A tryptophan, the only one in this MarR family transcriptional regulator, sits in a largely helical target site alongside other aromatic side chains and several acidic ones. The binder is a nanobody.

Target sequence: MKNRRQGGFLIAKIHQLAGRIFSRKLKKYEIADINPAQGRILFVLWENDGISIQELAVKTSLGKSTLTSMLDRLEETGHLTRVPSSDDRRKILIKLTEKDRALRNQYARVSEDMTELFYSGFSAAEIDMFEGFLQRILGNLQGFETKEQACRLDSDK

Starting binder: QVQLAESGGGLVQPGGSLRLSCSASGGFGLLSRMGWYRQAPGKQRELVASIVVFLYELTNYADSVKGRFTISRDNVEKRVYLEMNNLKPEDTAVYYCNARRLGEDYWGQGTQVTVSS

Here is the predicted structure of the unmutated complex.
Amino acid sequence: MKNRRQGGFLIAKIHQLAGRIFSRKLKKYEIADINPAQGRILFVLWENDGISIQELAVKTSLGKSTLTSMLDRLEETGHLTRVPSSDDRRKILIKLTEKDRALRNQYARVSEDMTELFYSGFSAAEIDMFEGFLQRILGNLQGFETKEQACRLDSDK
Amino acid sequence: QVQLAESGGGLVQPGGSLRLSCSASGGFGLLSRMGWYRQAPGKQRELVASIVVFLYELTNYADSVKGRFTISRDNVEKRVYLEMNNLKPEDTAVYYCNARRLGEDYWGQGTQVTVSS
Repeated sequence: MKNRRQGGFLIAKIHQLAGRIFSRKLKKYEIADINPAQGRILFVLWENDGISIQELAVKTSLGKSTLTSMLDRLEETGHLTRVPSSDDRRKILIKLTEKDRALRNQYARVSEDMTELFYSGFSAAEIDMFEGFLQRILGNLQGFETKEQACRLDSDK
Repeated sequence: QVQLAESGGGLVQPGGSLRLSCSASGGFGLLSRMGWYRQAPGKQRELVASIVVFLYELTNYADSVKGRFTISRDNVEKRVYLEMNNLKPEDTAVYYCNARRLGEDYWGQGTQVTVSS
């Protein structure tokens, strides 16, 4: 009887390898002045342009001193500016620059290339089935977390 | 073959909202980029919003619609949406769903959005 499954191991390995290839493709397009930690910051900002440093620290789970150092570097390389809020001068907002638009476009191009590489040789039906199975696994895990959340709320009363 | 179909267009007053929907048949999982373009009479077709997804979801918007429009993708329903808020007369156009597969662009037939008092 075959009693070993490799799904979890393969998912982890695919994620690691895809991430490494993604980074290599970004460097090939000469946008490699951004390290992975800085990339995480930019990714959050791409979804949340004009947020405060405090909000960014929460969303990235970075300490304030670490975040400030990375923002200094990103501002020096022309990806963002920090401006005072008009409503509260103590509040600093982060705005993305035109140089960052070029980086965003290259990220999108690499993302398209990765999808084509990832699914090379697959039919549409195979991809739909594969993603359907992944969504079922995700649903199982999300359901477990929702159930645990409900139990925790009951015991916290 | 990828086939795209838009819905949700119509006539709306300035400041109103609309939600456009685009369904894809014949290969939604193969679409590397999806988006919305618009074309007003006498003007060139222009990008409104786009979305790519591999590791993370990345959206892009025309400056004229930032903060008012939101693009999203639903892989289960095989749809792409454009939520359009605070609509202005300048937003009046035919809106086209666009998708890319293996370097090729596919287009829907378009849905009319008219913003008029």

Every structure and outcome here is a computed prediction, with nothing measured at the bench. Numbering runs sequentially along each chain and follows no antibody scheme.

At the start, the binder's CDR2 lays Phe54, Leu55, Tyr56 and Leu58 across a surface that includes target Phe22, Phe43 and Trp46. Binder Arg33 in CDR1 and Arg100 in CDR3 form salt bridges with target Glu112.

In round 1, the sequence containing Leu102His is predicted to bind about as tightly as the start, which remains the incumbent. This CDR3 position stops packing against target Glu116 but keeps its backbone hydrogen bond there, suggesting that the packing adds little.

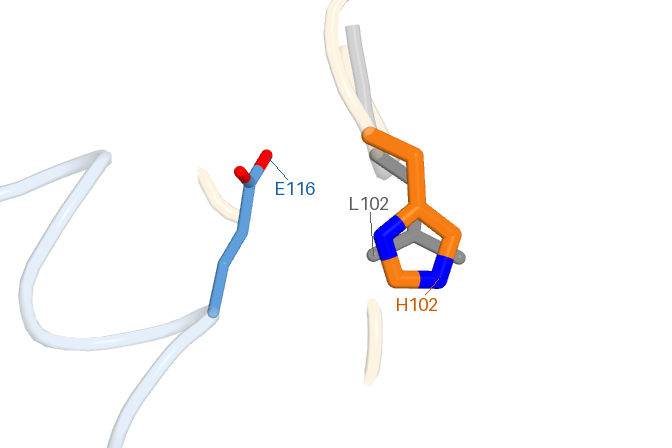
Leu102His beside target Glu116, with the old side chain gray, the new one orange and the target blue. In every panel, a dashed line is a polar contact in that particular model; the text counts only contacts that most of the models share.

In round 2, the modelled interface for Leu102Val + Gly103Ile is worse than the incumbent's. Both positions lie by target Glu116 beforehand, and the variant cannot be placed reliably. Two beta-branched residues, one replacing a flexible glycine, may distort CDR3.

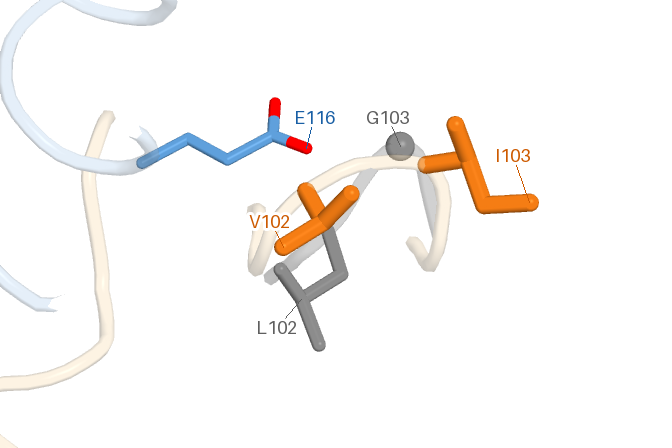
Leu102Val + Gly103Ile with target Glu116.

Relative to the incumbent, round 3's Gly29Pro leaves the predicted association about the same and is not kept. In CDR1, glycine only grazes target Tyr119, Ile127 and Asp128. Proline rests against Ala124 and Ile127, with no evident net benefit.

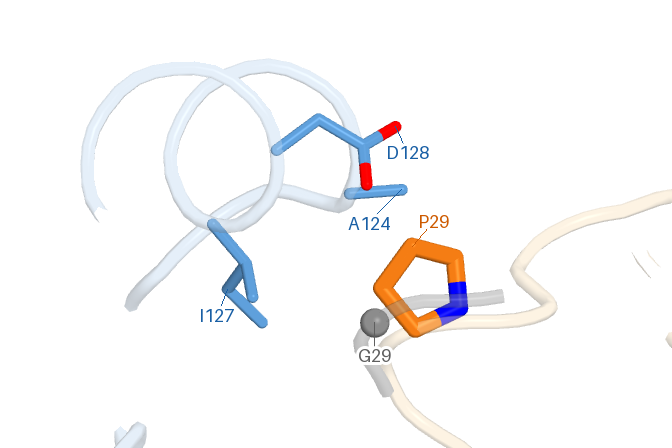
Gly29Pro with target Ala124, Ile127 and Asp128.

Gly29Ser, in round 4, is predicted to enhance affinity and becomes the incumbent. Serine packs against target Ile127 and hydrogen-bonds to Asp128. Since proline also adds packing, the hydrogen bond is the likelier source of the gain. It comes even though binder Leu30 leaves target Ile127 and binder Glu57 approaches the like-charged target Glu47.

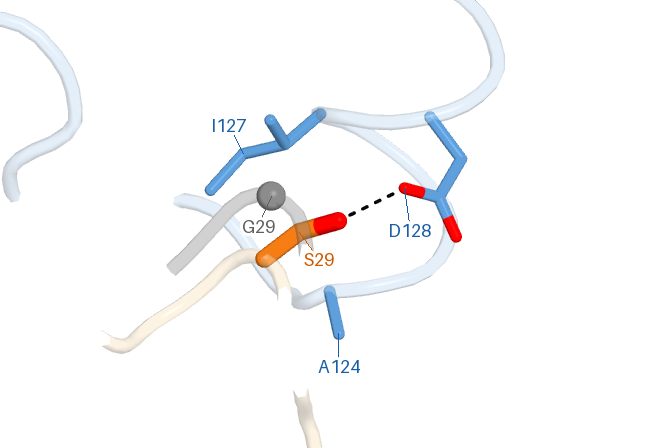
Gly29Ser with target Ala124, Ile127 and Asp128.

In round 5, Ser29Ile + Leu30Tyr + Phe54Gly + Arg100Trp produces far looser predicted binding. No dependable pose emerges. The mutations remove the hydroxyl that bonds to target Asp128, a charge paired with Glu112, and the ring nestled among Ala18, Phe22, Met114 and Phe118. Emptying that hydrophobic pocket is a plausible cause, but is not isolated.

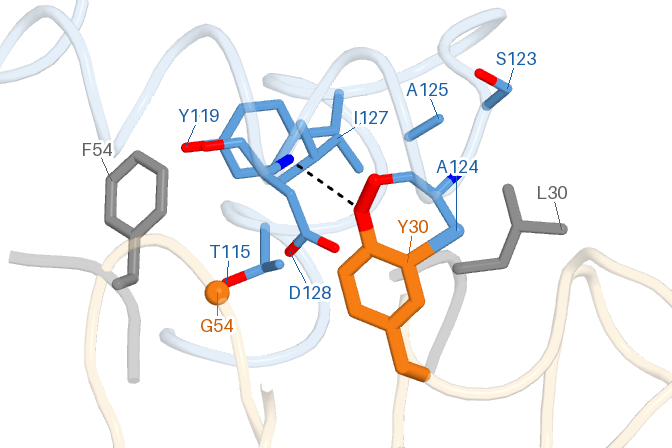
Phe54Gly + Leu30Tyr with target residues including Thr115, Ala124 and Ile127.

Round 6's Ser32Arg + Arg100Lys + Leu102Arg + Gly103Asn is likely a large setback. Binder Arg32 gains a salt bridge to target Glu131 but gives up serine's hydrogen bond to Glu116 and its packing against Glu112. Binder Lys100 fails to keep the bridge to target Glu112, and position 102 loses its backbone bond. The new charge pair apparently cannot replace that network.

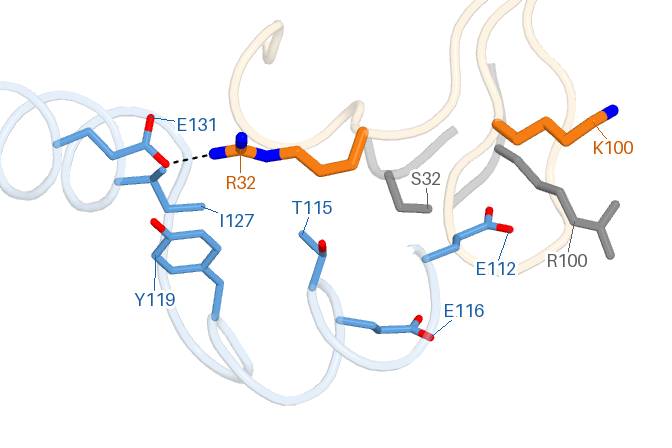
Ser32Arg + Arg100Lys with target residues including Glu112, Glu116 and Glu131.

In round 7, the sequence containing Leu102Arg alone is expected to bind about as tightly as the incumbent, which stays. Like histidine, arginine keeps the backbone bond to target Glu116 and drops the packing. This mutation by itself therefore seems unable to explain round 6.

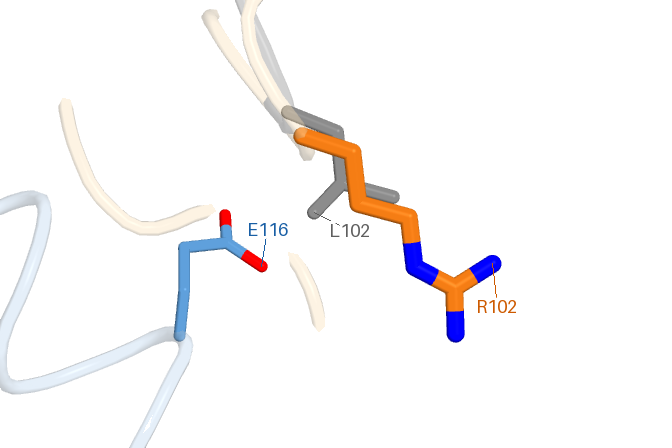
Leu102Arg beside target Glu116.

In round 8, the computed interface for Ser32Thr + Phe54Thr + Tyr56Trp + Glu57Gln is far worse than the incumbent's. With no trustworthy placement, the new contacts are unknown. Threonine may be too small and polar for the pocket binder Phe54 fills, outweighing any relief from removing the charge near target Glu47.

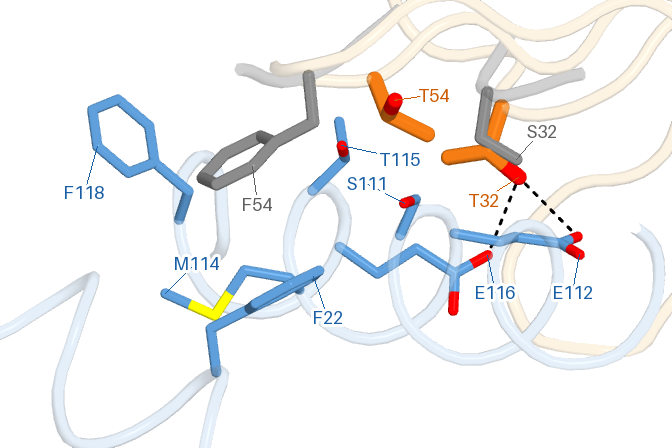
Phe54Thr + Ser32Thr with target residues including Phe22, Glu112 and Phe118.

Relative to the incumbent, round 9's Ser32Gly + Phe54Asp + Tyr56Asn + Leu58Met greatly weakens the predicted association. The pose is again uncertain. Burying aspartate in a nonpolar pocket should be costly, and the binder also loses the ring against target Phe43 and alters the side chain against Trp46.

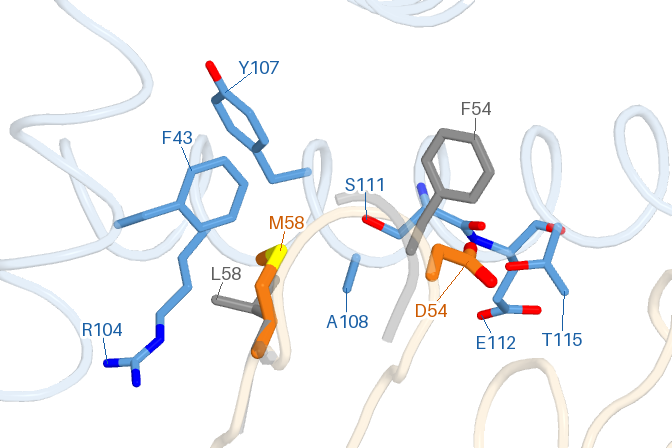
Phe54Asp + Leu58Met, laid onto the earlier design's pose, with target residues including Phe43, Tyr107 and Ser111.

Phe54Ile + Tyr56Ile, in round 10, is predicted to reduce affinity sharply. The binder loses the rings facing target Phe22 and Phe43 and finds no convincing position. Both replacements are hydrophobic, so shape or size probably matters at one or both sites.

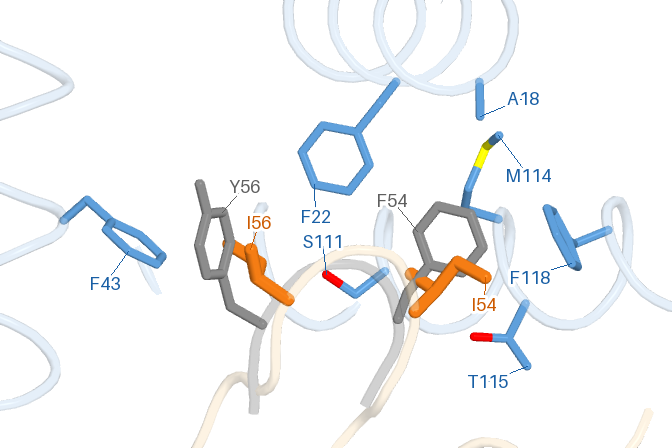
Phe54Ile + Tyr56Ile with target residues including Phe22, Phe43 and Phe118.

In round 11, Ser32Gly + Leu102Ala produces looser modelled binding. Alanine keeps the backbone bond to target Glu116, while glycine loses serine's bond to it and only skims Glu112 and Thr115. Binder Val53 also loses its backbone bond to target Thr115. Given the earlier tolerance at position 102, Ser32Gly is the likelier cause.

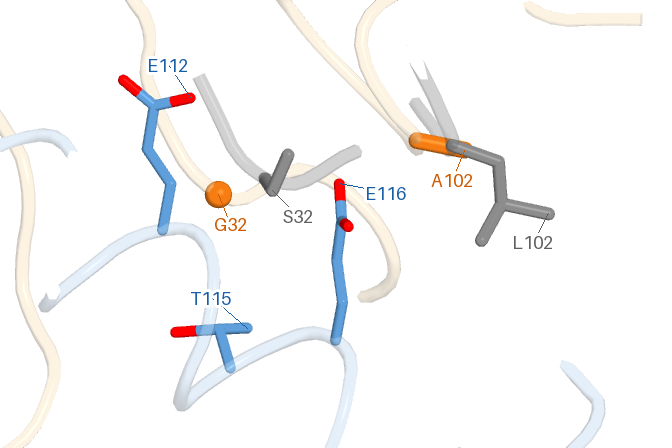
Ser32Gly + Leu102Ala with target Glu112, Thr115 and Glu116.

Round 12's Val53Asn + Tyr56Ile is likely an improvement, and both mutations are carried forward. Binder Ile56 reaches target Tyr107 as well as Phe43. Position 53 gives up its backbone bond to target Thr115, binder Phe54 gains one to target Ser111, and binder Glu57 no longer sits close to target Glu47. CDR2 may be seating better, though neither mutation can take sole credit. The result also points to Phe54Ile as the trouble in round 10.

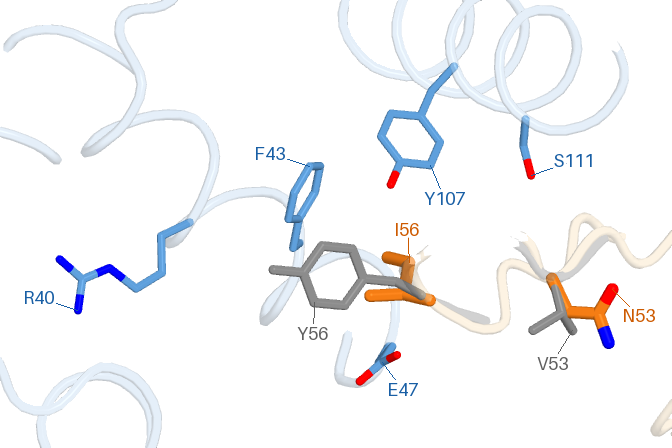
Tyr56Ile + Val53Asn with target residues including Phe43, Tyr107 and Ser111.

In round 13, the sequence containing Phe54Val + Ile56Leu + Thr59Glu + Leu102Tyr is predicted to bind far more loosely than the incumbent. It has no reliable pose, so the fate of binder Thr59's backbone bond to target Arg104 is unknown. Valine probably underfills the pocket that binder Phe54 occupies.

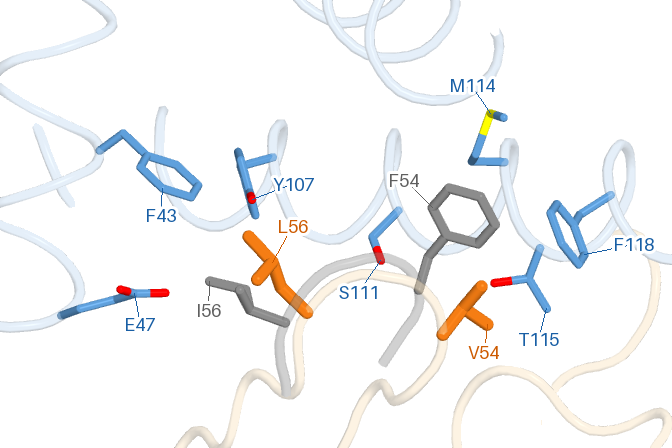
Phe54Val + Ile56Leu with target residues including Phe43, Met114 and Phe118.

In round 14, the modelled interface for Arg33Tyr + Val52Gly + Leu58Val + Arg101Tyr is far worse than the incumbent's. Placement is uncertain even with binder Phe54 intact. The mutations remove a charge paired with target Glu112, delete the side chain against Ala108 and Ser111, and shorten the one reaching Trp46 and Tyr107. Any of these could contribute.

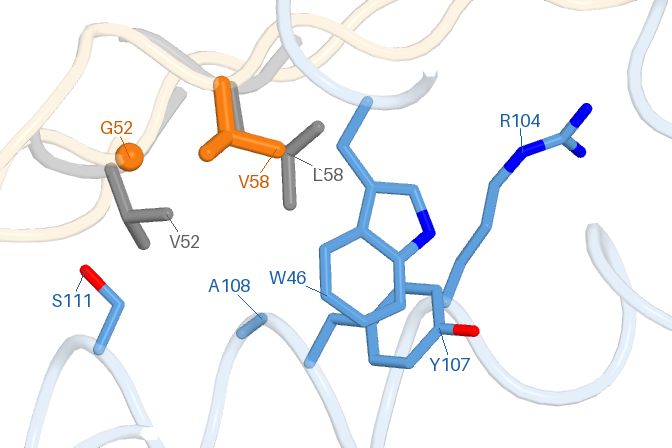
Leu58Val + Val52Gly with target residues including Trp46, Tyr107 and Ala108.

Relative to the incumbent, round 15's Leu31Phe + Ile56Arg + Leu102Arg + Glu104Val strengthens the predicted association, and all four are kept. Binder Arg56 stays against target Phe43 but leaves Tyr107; its charged group might suit the aromatic ring. Binder Phe31 only brushes target Thr115, binder Arg102 keeps its backbone bond, and binder Val104 makes no lasting contact.

Elsewhere, binder Leu30, Val52 and Leu58 gain packing against target Ser123, Glu112 and Phe43 respectively, while binder Arg33 loses its salt bridge and Phe54 its contact with target Thr115. These mixed changes do not clearly explain the gain.

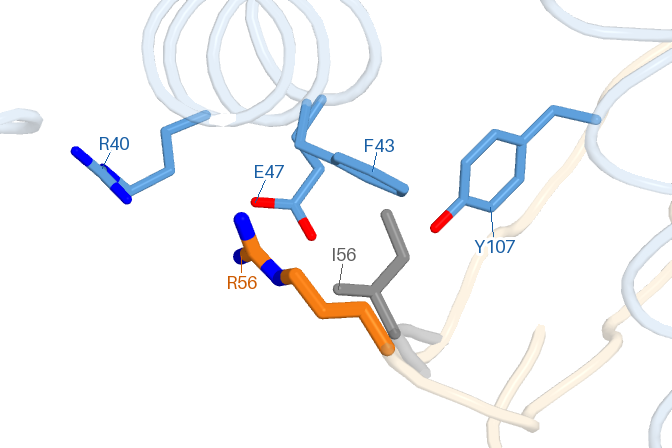
Ile56Arg with target Arg40, Phe43, Glu47 and Tyr107.

Ser29Asp + Leu30Tyr + Phe54Thr + Leu55Met, in round 16, is predicted to reduce affinity greatly, and the incumbent stands. No credible pose results. Aspartate may repel target Asp128 where serine bonds to it, and both binder residues that contact target Phe22 are changed.

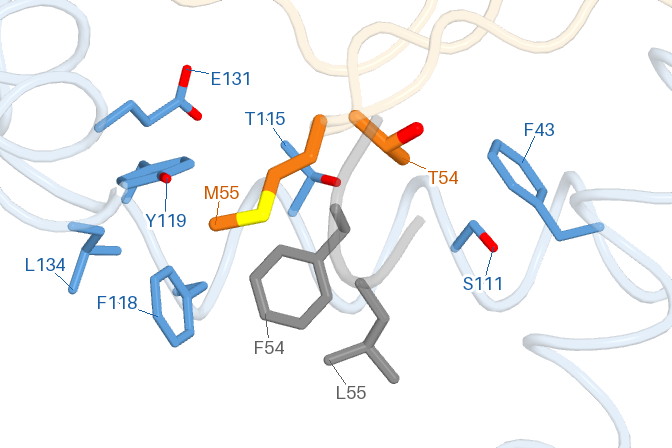
Phe54Thr + Leu55Met with target residues including Phe43, Thr115 and Phe118.

The best design is that of round 15, which differs from the start by Gly29Ser + Leu31Phe + Val53Asn + Tyr56Arg + Leu102Arg + Glu104Val. It is predicted to be far better than the start, with moderate confidence in the modelled interface.

Final binder: QVQLAESGGGLVQPGGSLRLSCSASGGFSLFSRMGWYRQAPGKQRELVASIVNFLRELTNYADSVKGRFTISRDNVEKRVYLEMNNLKPEDTAVYYCNARRRGVDYWGQGTQVTVSS

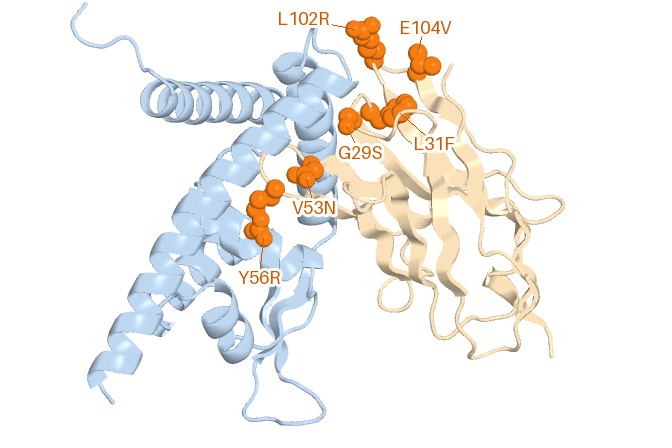
The final complex, with the target pale blue, the binder pale orange and side chains that differ from the start as orange spheres.

The predictions favor a hydrophobic CDR2 core: binder Phe54 in the pocket lined by target Ala18, Phe22, Met114 and Phe118, binder Leu58 against target Trp46 and Tyr107, and binder Val52 against target Ala108. Every variant that replaces Phe54 fares far worse, although each carries other mutations too. Binder position 56 need not be aromatic, since isoleucine and arginine both meet target Phe43 in improved designs.

Around that core, the predictions favor polar partners for the target's acids: binder Ser29 for target Asp128, the only gain traced to a single mutation, binder Ser32 for target Glu116, and binder Arg100 for target Glu112. Binder position 102 appears to work through its backbone and accepts leucine, histidine or arginine. They disfavor combinations that shrink the core side chains at 52, 54 or 58, replace Ser32, or put a larger residue at Gly103.